The binder covered a largely helical face of an archaeal DUF59 domain-containing protein, where exposed tyrosines and aliphatic side chains were bordered by loops bearing a histidine and acidic residues. A structure prediction model supplied every structure and outcome described here, and binding was never measured.

Target sequence: MATSEQTLQKIKETPYPRPLYAIAIEIKADWKNPSIHAVPYLDVLAVLPSIDSQYGLDSGSTIVVYFLSNALTWRGETARRIKEELNKMLKEVGEIDRVSTSVY

Starting antibody Fv: VH: QVQLQQPGAELVKPGASVKLSCKASGYTFTNSDIHWVKQRPGRGLEWIGRILPINGKAAYNEKFKSKATLTVDKPSSTAYMALSSLTSADSAVYYCARVLLPGPPALDYWGQGTTLTVSS VL: QAVVTQESALTTSPGETVTLTCRSSTGAVTTSNYANWVQEKPDHLFTGLIGGTSDRFPGVPARFSGSLIGDKAALTITGGQTEDEAIYFCALWFLLYFVFGGGTKLTVL

Predicted complex (target, then binder):
Amino acid sequence: MATSEQTLQKIKETPYPRPLYAIAIEIKADWKNPSIHAVPYLDVLAVLPSIDSQYGLDSGSTIVVYFLSNALTWRGETARRIKEELNKMLKEVGEIDRVSTSVY
Amino acid sequence: QVQLQQPGAELVKPGASVKLSCKASGYTFTNSDIHWVKQRPGRGLEWIGRILPINGKAAYNEKFKSKATLTVDKPSSTAYMALSSLTSADSAVYYCARVLLPGPPALDYWGQGTTLTVSS
Amino acid sequence: QAVVTQESALTTSPGETVTLTCRSSTGAVTTSNYANWVQEKPDHLFTGLIGGTSDRFPGVPARFSGSLIGDKAALTITGGQTEDEAIYFCALWFLLYFVFGGGTKLTVL
């Protein structure tokens, strides 16, 4: 109990940008009955260090997109904060990609 | 209504490259991913790859990794597939199809296909 | 690499019920494979019928239904019609990509 709560508090206190696997721990702690459509992507987030990491054929940013797209029913203060955090990461990666790749 | 518009035909010479287009309309382009599929007569369907318009990231079937390049142009809501070093084996019909986010992966709308003929 | 297998051909008659199946080489097909069924009619006309194993797309006739039967995905056409003569492909989702079956040619006599 105290160790689990201490670990969760340490994760919440980790400065941005937090590892995706740490964010996934907080998501699983808050979202008790996750949507069955979100679970596969949440499980992938739990093994990724960053939004730039690779999982098979895809980047972490792709996994975050699929997770967020399937997390509409996840609500509350923690959900709002983590969704904002993940969207900030997506925006930063997209801006970097635009500058560096001349995307259309 | 949702549409994926593809050119009907392309005729190219062996060794050339081609860029096939898929223009989406009737929905928010960044709320989907776009899948590309190859069909040759009698050979069924082959999944080529997928691209996410929101981040521009693509994933490829290993068989097509050196052949195909997927891109998007968000302002025009258009996905592209470039095929390089064309041979007669690349002669096929190429489809784009969408999977709307969120929800289960569902290939609900298909383009009408582009018939690519690689011929001297 | 997963291989998705379908019957190559089936024959039915108007008014009969026919079931097409879709098997994965990796094991039983589950709801996590989100089976899709796509109809191909002449002139390369592709129409999505079913996604998410059993969800009919808008405008698809109620005679088309999707399910899991044993270890396979299935498309059932209840009371088939002559216009149902087509090639039917299944596509199985393997986290972020699809694998297509070889297609089943359905003949309605």
């Amino acid at each position: 109990m105290a160790t689990s709560e201490q670990t969760l508090q340490k994760i919440k206190e980790t400065p941005y940008p937090r590892p995706l696997y740490a964010i996934a721990i907080e998501i699983k702690a808050d979202w008790k009955n996750p949507s069955i459509h979100a679970v596969p992507y949440l499980d992938v987030l739990a093994v990724l260090p960053s939004i730039d990491s690779q999982y098979g054929l895809d980047s972490g940013s792709t996994i975050v997109v699929y997770f967020l797209s399937n997390a509409l029913t996840w609500r509350g203060e923690t959900a709002r904060r983590i969704k904002e955090e993940l969207n900030k990461m997506l925006k930063e990666v997209g801006e970097i990609d635009r500058v560096s790749t001349s995307v259309y | 209504q949702v549409q994926l518009q593809q050119p009907g035909a392309e005729l190219v010479k062996p060794g050339a490259s081609v860029k096939l287009s898929c223009k989406a309309s009737g929905y928010t382009f960044t709320n989907s991913d776009i899948h590309w599929v190859k069909q040759r007569p009698g050979r069924g369907l082959e999944w080529i790859g997928r691209i996410l318009p929101i981040n521009g990231k693509a994933a490829y079937n290993e068989k097509f990794k050196s052949k195909a390049t997927l891109t998007v142009d968000k302002p025009s809501s258009t996905a592209y597939m470039a095929l390089s070093s064309l041979t007669s084996a690349d002669s096929a019909v190429y489809y784009c199809a969408r999977v709307l986010l969120p929800g289960p992966p569902a290939l609900d709308y298909w383009g009408q296909g582009t018939t690519l003929t690689v011929s001297s | 690499q997963a291989v998705v297998t379908q019957e190559s051909a089936l024959t039915t008659s108007p008014g009969e019920t026919v079931t097409l199946t879709c098997r994965s080489s990796t094991g039983a097909v589950t709801t996590s494979n989100y089976a899709n069924w796509v109809q191909e009619k002449p002139d390369h006309l592709f129409t999505g019928l079913i996604g998410g194993t059993s969800d009919r797309f808008p405008g698809v006739p109620a005679r088309f239904s999707g399910s899991l039967i044993g270890d396979k995905a299935a498309l059932t056409i209840t009371g088939g019609q002559t216009e149902d003569e087509a090639i039917y492909f299944c596509a199985l989702w393997f986290l972020l990509y699809f694998v297509f079956g070889g297609g089943t040619k359905l003949t309605v006599l």

Binder residues carry H: for the heavy chain or L: for the light chain, and unprefixed residues belong to the target. Numbering is sequential along each chain.

In the starting model, CDR-H2 lay against Leu57, Thr62, Val65 and Tyr66, with H:Arg50 forming a salt bridge to Asp58. H:Asp33 in CDR-H1 hydrogen-bonded to Tyr66. CDR-H3 reached His37, Tyr66, Ser69, Asn70 and Leu72, while the light chain met His37, Tyr41, Asp58 and Tyr66. Each variant was built on and compared with the reference, the best design up to that point, which was initially the starting Fv.

L:L96P was probably a worse binder. In CDR-L3, L:Leu96 had packed against Tyr41, Asp58 and Tyr66, and with proline the binder could not be placed reliably. Proline offers less reach and restricts the backbone, either of which could have disrupted this packing.

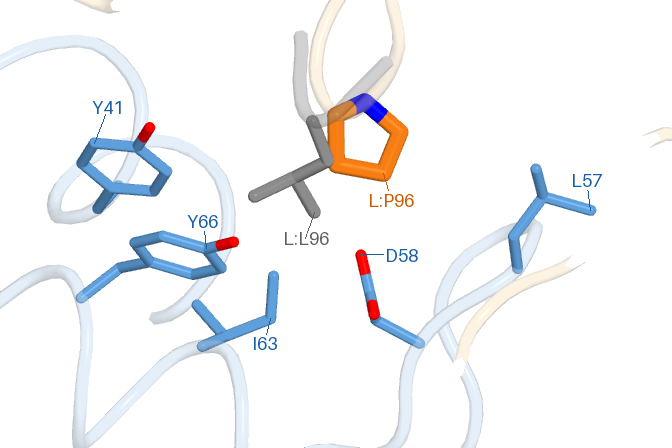
L:L96P is shown near Tyr41, Asp58 and Tyr66, with the old side chain gray, the new one orange and target residues blue. In every panel, a dashed line is a polar contact in that particular model; some don't hold up in repeat predictions, and the text doesn't count them.

With L:F98W, predicted affinity went up. Neither phenylalanine nor tryptophan at this CDR-L3 position made steady contact with the target, but H:Arg50 gained a hydrogen bond to Tyr66. The larger ring may have acted indirectly, by adjusting how the binding loops sat together. This variant became the reference.

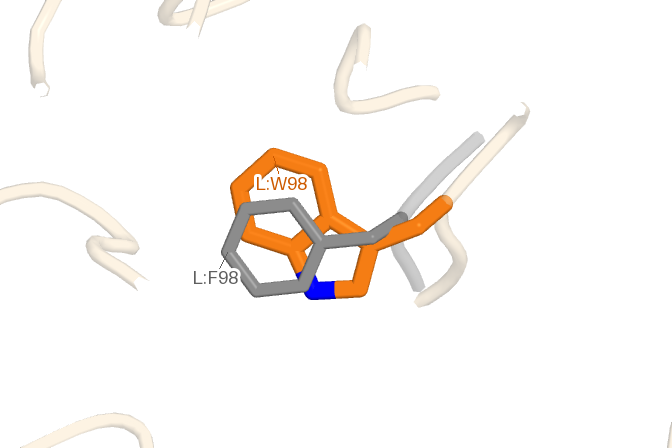
L:F98W is shown with no target residue close enough to be drawn.

Under H:R50K + H:G103Y, the interface was predicted to become much weaker. H:Arg50 had bonded to both Asp58 and Tyr66, and the backbone of H:Gly103 to Asn70. The variant had no dependable pose. Lysine lacks arginine's broad hydrogen-bonding group, and tyrosine could have crowded CDR-H3, but the two effects could not be separated.

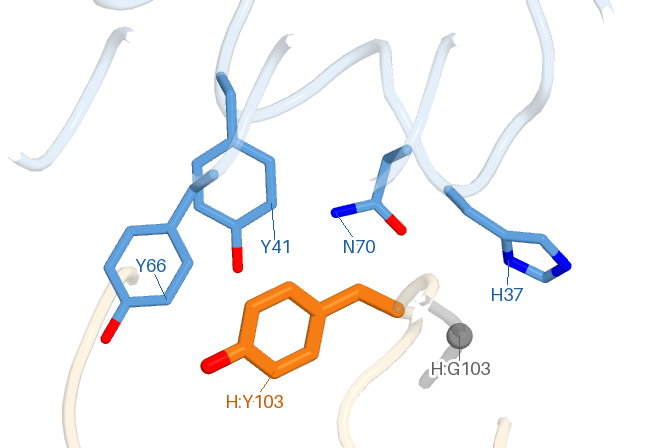
The H:G103Y site is shown with His37, Tyr41, Tyr66 and Asn70.

H:L52I + L:L96R was probably a far worse binder. H:Leu52 had rested on Thr62 and Val65, and L:Leu96 between the two target tyrosines and Asp58. Although arginine might in principle pair with that aspartate, no credible complex emerged. Placing a charge among the rings may have been costly, as may the altered branching in CDR-H2.

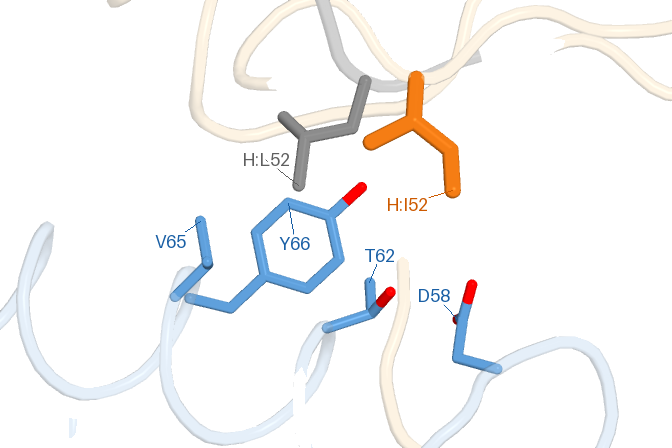
The H:L52I site is shown with Asp58, Thr62, Val65 and Tyr66.

For L:L96Y + L:Y97L, predicted affinity fell sharply. Exchanging these CDR-L3 neighbours altered both the leucine against Tyr41, Asp58 and Tyr66 and the tyrosine that had packed on Leu57. The pose became uncertain despite an unchanged composition, suggesting that the placement of each shape mattered.

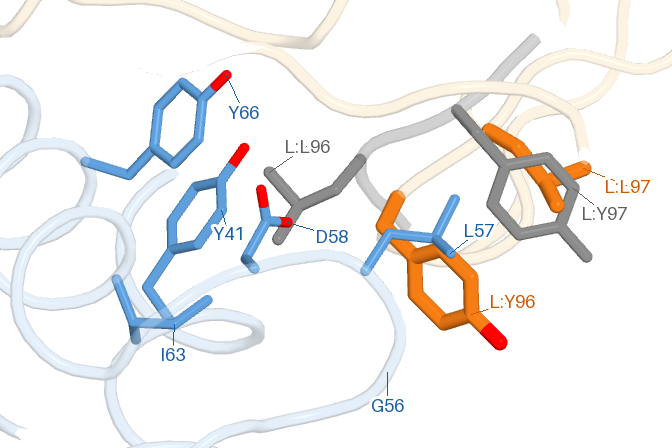
L:L96Y + L:Y97L is shown with Tyr41, Leu57, Asp58 and Tyr66.

Under H:I54V, the modelled interface became neither stronger nor weaker. H:Ile54 had packed on Val65, and valine kept that contact while also touching Ile96. A slightly smaller branched hydrophobe apparently served this nonpolar patch equally well. The reference kept isoleucine.

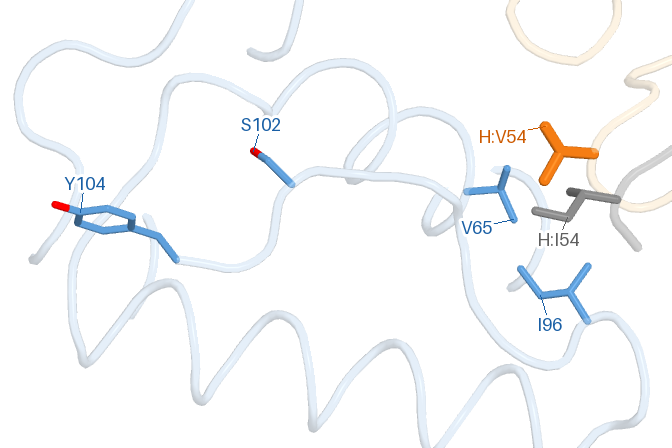
H:I54V is shown beside Val65 and Ile96.

H:G103N was likely a worse binder. Asparagine packed on His37, but the backbone hydrogen bond from this position to Asn70 disappeared. New contacts elsewhere, from H:Pro102 to Ser69, the L:Leu95 backbone to Tyr41 and L:Leu96 to Ile63, did not compensate. Glycine may have allowed the loop conformation that bond required.

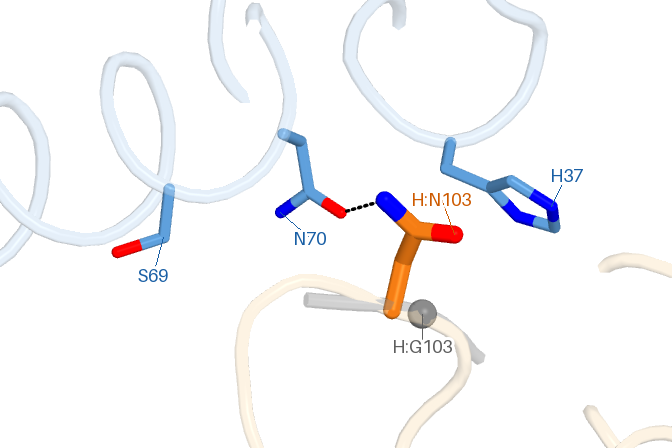
H:G103N is shown with His37, Ser69 and Asn70.

With L:L96W, predicted affinity dropped steeply. The leucine's packing on Tyr41, Asp58 and Tyr66 gave way to an unresolved binding mode. Tryptophan is also hydrophobic, but its broad, rigid ring was probably a poor match for the space.

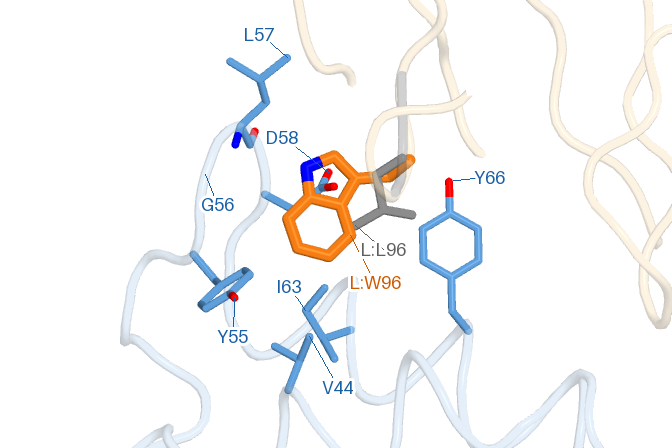
L:L96W is shown among Tyr55, Leu57, Asp58, Ile63 and Tyr66.

Under L:L95Y, the interface was expected to weaken. L:Leu95 had packed on Tyr41, whereas tyrosine lay against Pro40, Val44 and Tyr55 and hydrogen-bonded to the Pro40 backbone. The wider reach brought no benefit, possibly because the larger ring fitted less comfortably at the tip of CDR-L3.

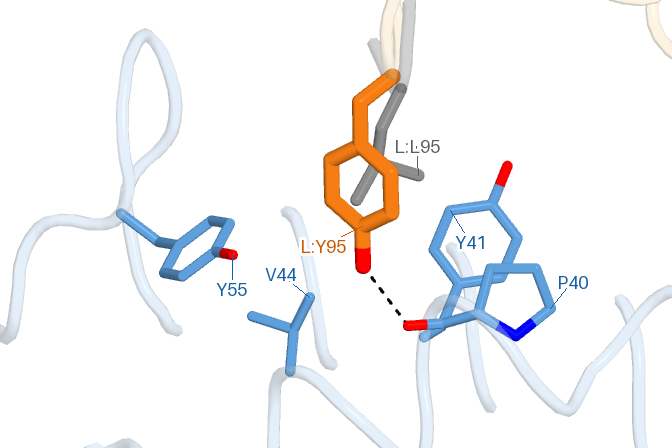
L:L95Y is shown with Pro40, Tyr41, Val44 and Tyr55.

H:R50P was probably a much worse binder. Proline could supply neither the salt bridge to Asp58 nor the hydrogen bond to Tyr66, and no trustworthy pose remained. This pointed to a need for arginine, although proline may also have distorted the strand at the base of CDR-H2.

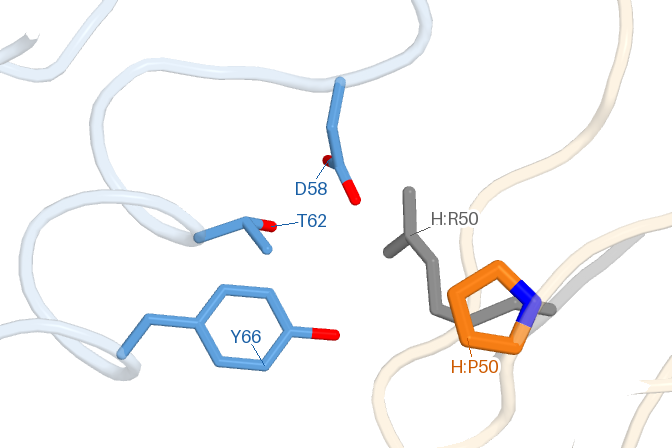
H:R50P is shown with Asp58, Thr62 and Tyr66.

For L:L96I, predicted affinity was far down. Even this isomer of leucine left the binder without a reliable placement against Tyr41, Asp58 and Tyr66. Isoleucine branches closer to the backbone, so, together with the earlier substitutions here, the result suggested that the site depended on leucine's particular shape.

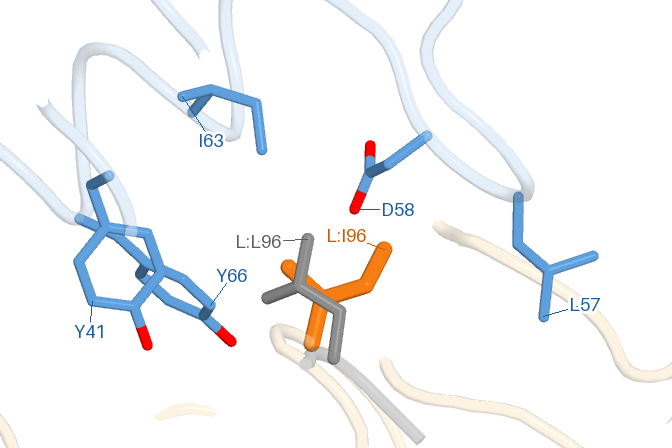
L:L96I is shown with Tyr41, Asp58, Ile63 and Tyr66.

Under H:I54S + L:Y97G, the modelled interface became far weaker. H:Ile54 had covered Val65 and L:Tyr97 had covered Leu57, and the variant could not be docked with confidence. Both substitutions removed hydrophobic surface and glycine could also have loosened CDR-L3, so neither could be singled out.

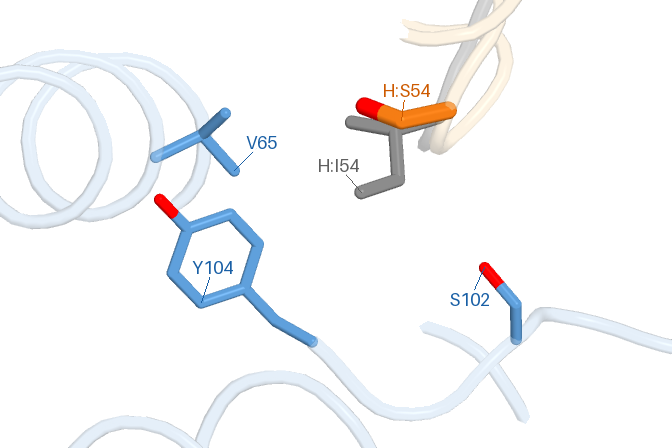
H:I54S is shown near Val65, with the variant laid onto the reference pose.

H:A59F was likely a far worse binder. The methyl group of H:Ala59 in CDR-H2 had packed on Leu57, and phenylalanine left no convincing pose. The target loop probably approached too closely to admit a ring.

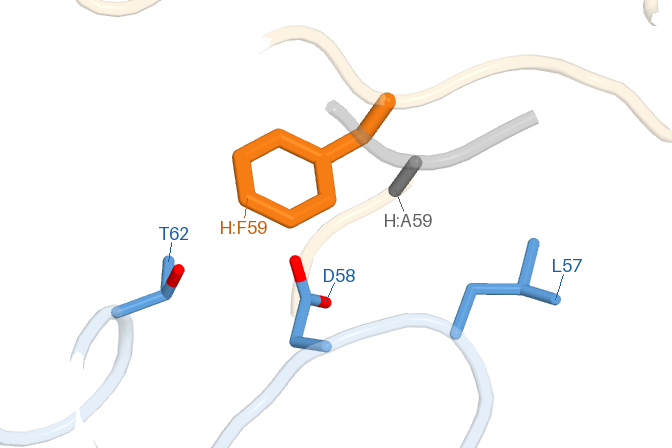
H:A59F is shown with Leu57, Asp58 and Thr62.

With H:P102E, predicted affinity rose sharply. In CDR-H3, proline had packed on Asn70 and Leu72, while glutamate packed on Ser69 and Leu72. The H:Leu101 backbone gained a hydrogen bond to Asn70, although Tyr66 lost its packing with H:Asp33 and its bond to H:Arg50. Glutamate formed no salt bridge, so the gain may have come from freeing the backbone to meet Asn70. This variant, still carrying L:F98W, became the reference.

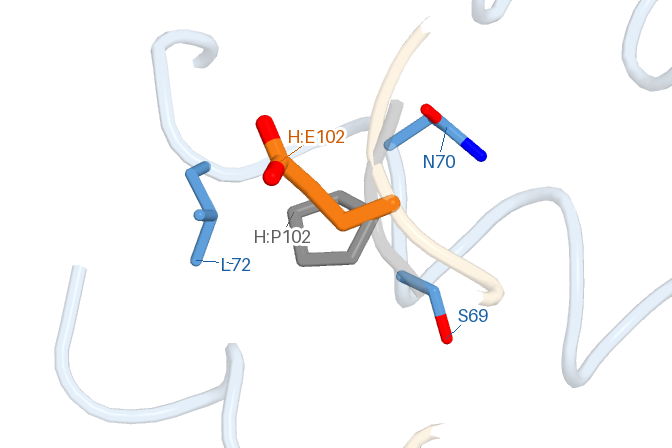
H:P102E is shown with Ser69, Asn70 and Leu72.

Under H:D33A + L:W93R, the interface was predicted to strengthen. H:Asp33 had hydrogen-bonded to Tyr66, which alanine only grazed. In CDR-L3, tryptophan had scarcely reached Tyr41, but arginine hydrogen-bonded to it. L:Tyr97 regained its packing on Leu57, while H:Asn55 and L:Tyr34 lost their bonds to Thr62 and His37, and H:Glu102 left Leu72. Arginine's long polar side chain plausibly suited Tyr41, but neither substitution was tested alone. Both passed into the new reference.

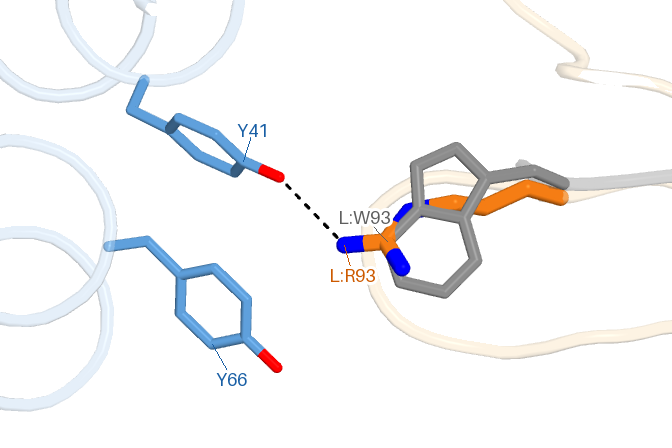
The L:W93R site is shown with Tyr41 and Tyr66.

H:G103P + L:L95Y was probably a worse binder. Proline packed on His37 and Asn70 but lost glycine's backbone bond to Asn70. L:Leu95 by then rested on Tyr55, and tyrosine added Tyr41 and Val44. H:Asn55 gained bonds to Ser61 and Thr62, and L:Tyr34 to His37, but packing was lost between H:Trp47 and Leu57, H:Pro104 and His37, and L:Leu96 and Asp58. Changes at each position had been unfavourable before, so either could have contributed.

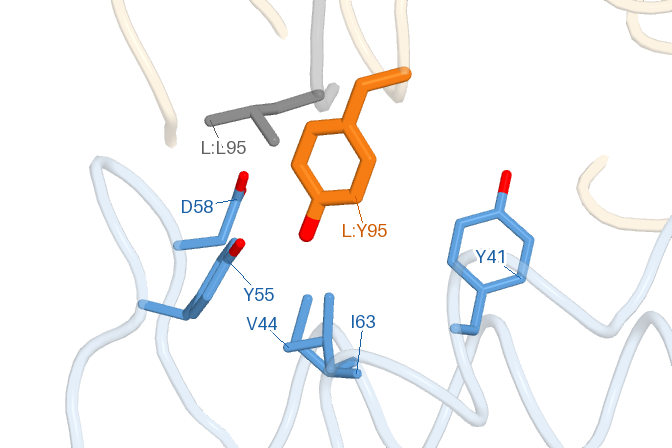
The L:L95Y site is shown with Tyr41, Val44 and Tyr55.

For H:I54W + L:Y34L, predicted affinity fell a long way. H:Ile54 had been packing on Ile96. Tryptophan added Val65, Tyr66 and a hydrogen bond to Glu95, to which H:Asn55 also bonded. In CDR-L1, tyrosine had brushed Ile36 and Pro40, and leucine made no steady contact. Meanwhile H:Leu52 came off Tyr66 and L:Leu96 off Tyr41. Gains at the edge may have displaced central packing, though the responsible substitution was not isolated.

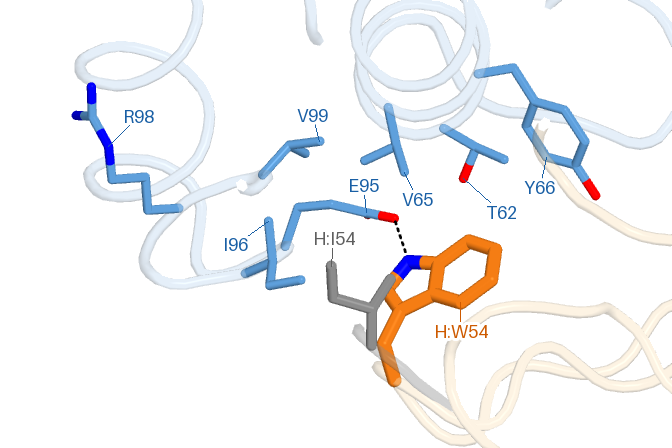
The H:I54W site is shown with Val65, Tyr66, Glu95 and Ile96.

Under H:P104L, the interface was predicted to stay about as strong. Proline and leucine both packed on His37, suggesting that this CDR-H3 position could use either nonpolar shape. The reference kept proline.

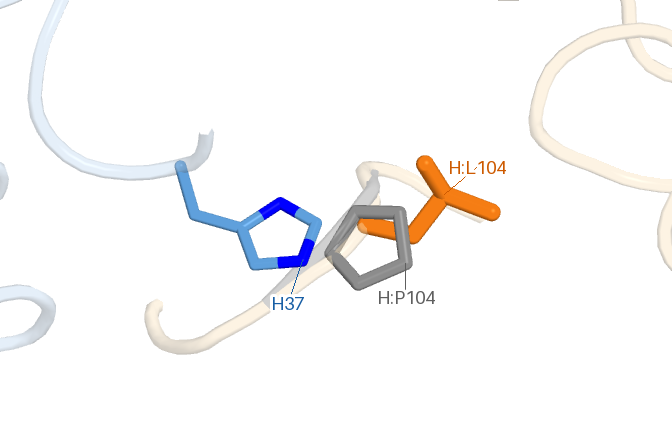
H:P104L is shown beside His37.

The best design overall combined H:D33A + H:P102E + L:W93R + L:F98W. It had a confidently modelled interface and was predicted to bind far better than the starting Fv.

Final sequence: VH: QVQLQQPGAELVKPGASVKLSCKASGYTFTNSAIHWVKQRPGRGLEWIGRILPINGKAAYNEKFKSKATLTVDKPSSTAYMALSSLTSADSAVYYCARVLLEGPPALDYWGQGTTLTVSS VL: QAVVTQESALTTSPGETVTLTCRSSTGAVTTSNYANWVQEKPDHLFTGLIGGTSDRFPGVPARFSGSLIGDKAALTITGGQTEDEAIYFCALRFLLYWVFGGGTKLTVL

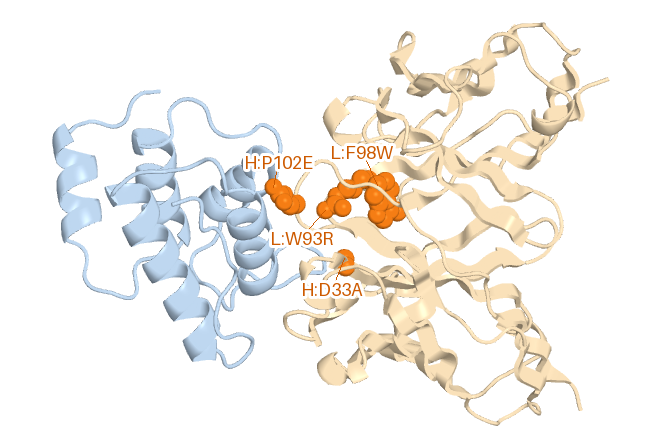
The final complex is shown with the target pale blue, the binder pale orange and the side chains that differ from the start as orange spheres.

For this target, the predictions favoured a closely fitted centre over Tyr41, Asp58 and Tyr66. L:Leu96 packed against these residues and no replacement tried preserved a reliable pose, while H:Arg50 supplied the positive charge for Asp58. H:Leu52 and H:Leu101 added aliphatic packing on Tyr66. Leu57 was best met by a small side chain at H:59, alongside H:Trp47 and L:Tyr97.

At Asn70, the models favoured backbone hydrogen bonds from H:Leu101 and H:Gly103, with glutamate preferred to proline between them. Tryptophan at L:98 helped without steady target contact, and the polar reach of L:Arg93 toward Tyr41 was favoured in combination with H:Ala33. The edges were more permissive, accepting isoleucine or valine at H:54 near Val65 and Ile96, and proline or leucine at H:104 against His37. H:Lys57 also formed a salt bridge with Glu95 in the final model, though its contribution was untested.

The predictions argued against replacing L:Leu96, H:Arg50 or H:Gly103, against aromatic bulk at H:59 or L:95, and against adding peripheral contacts at the expense of the central packing or the backbone bonds to Asn70.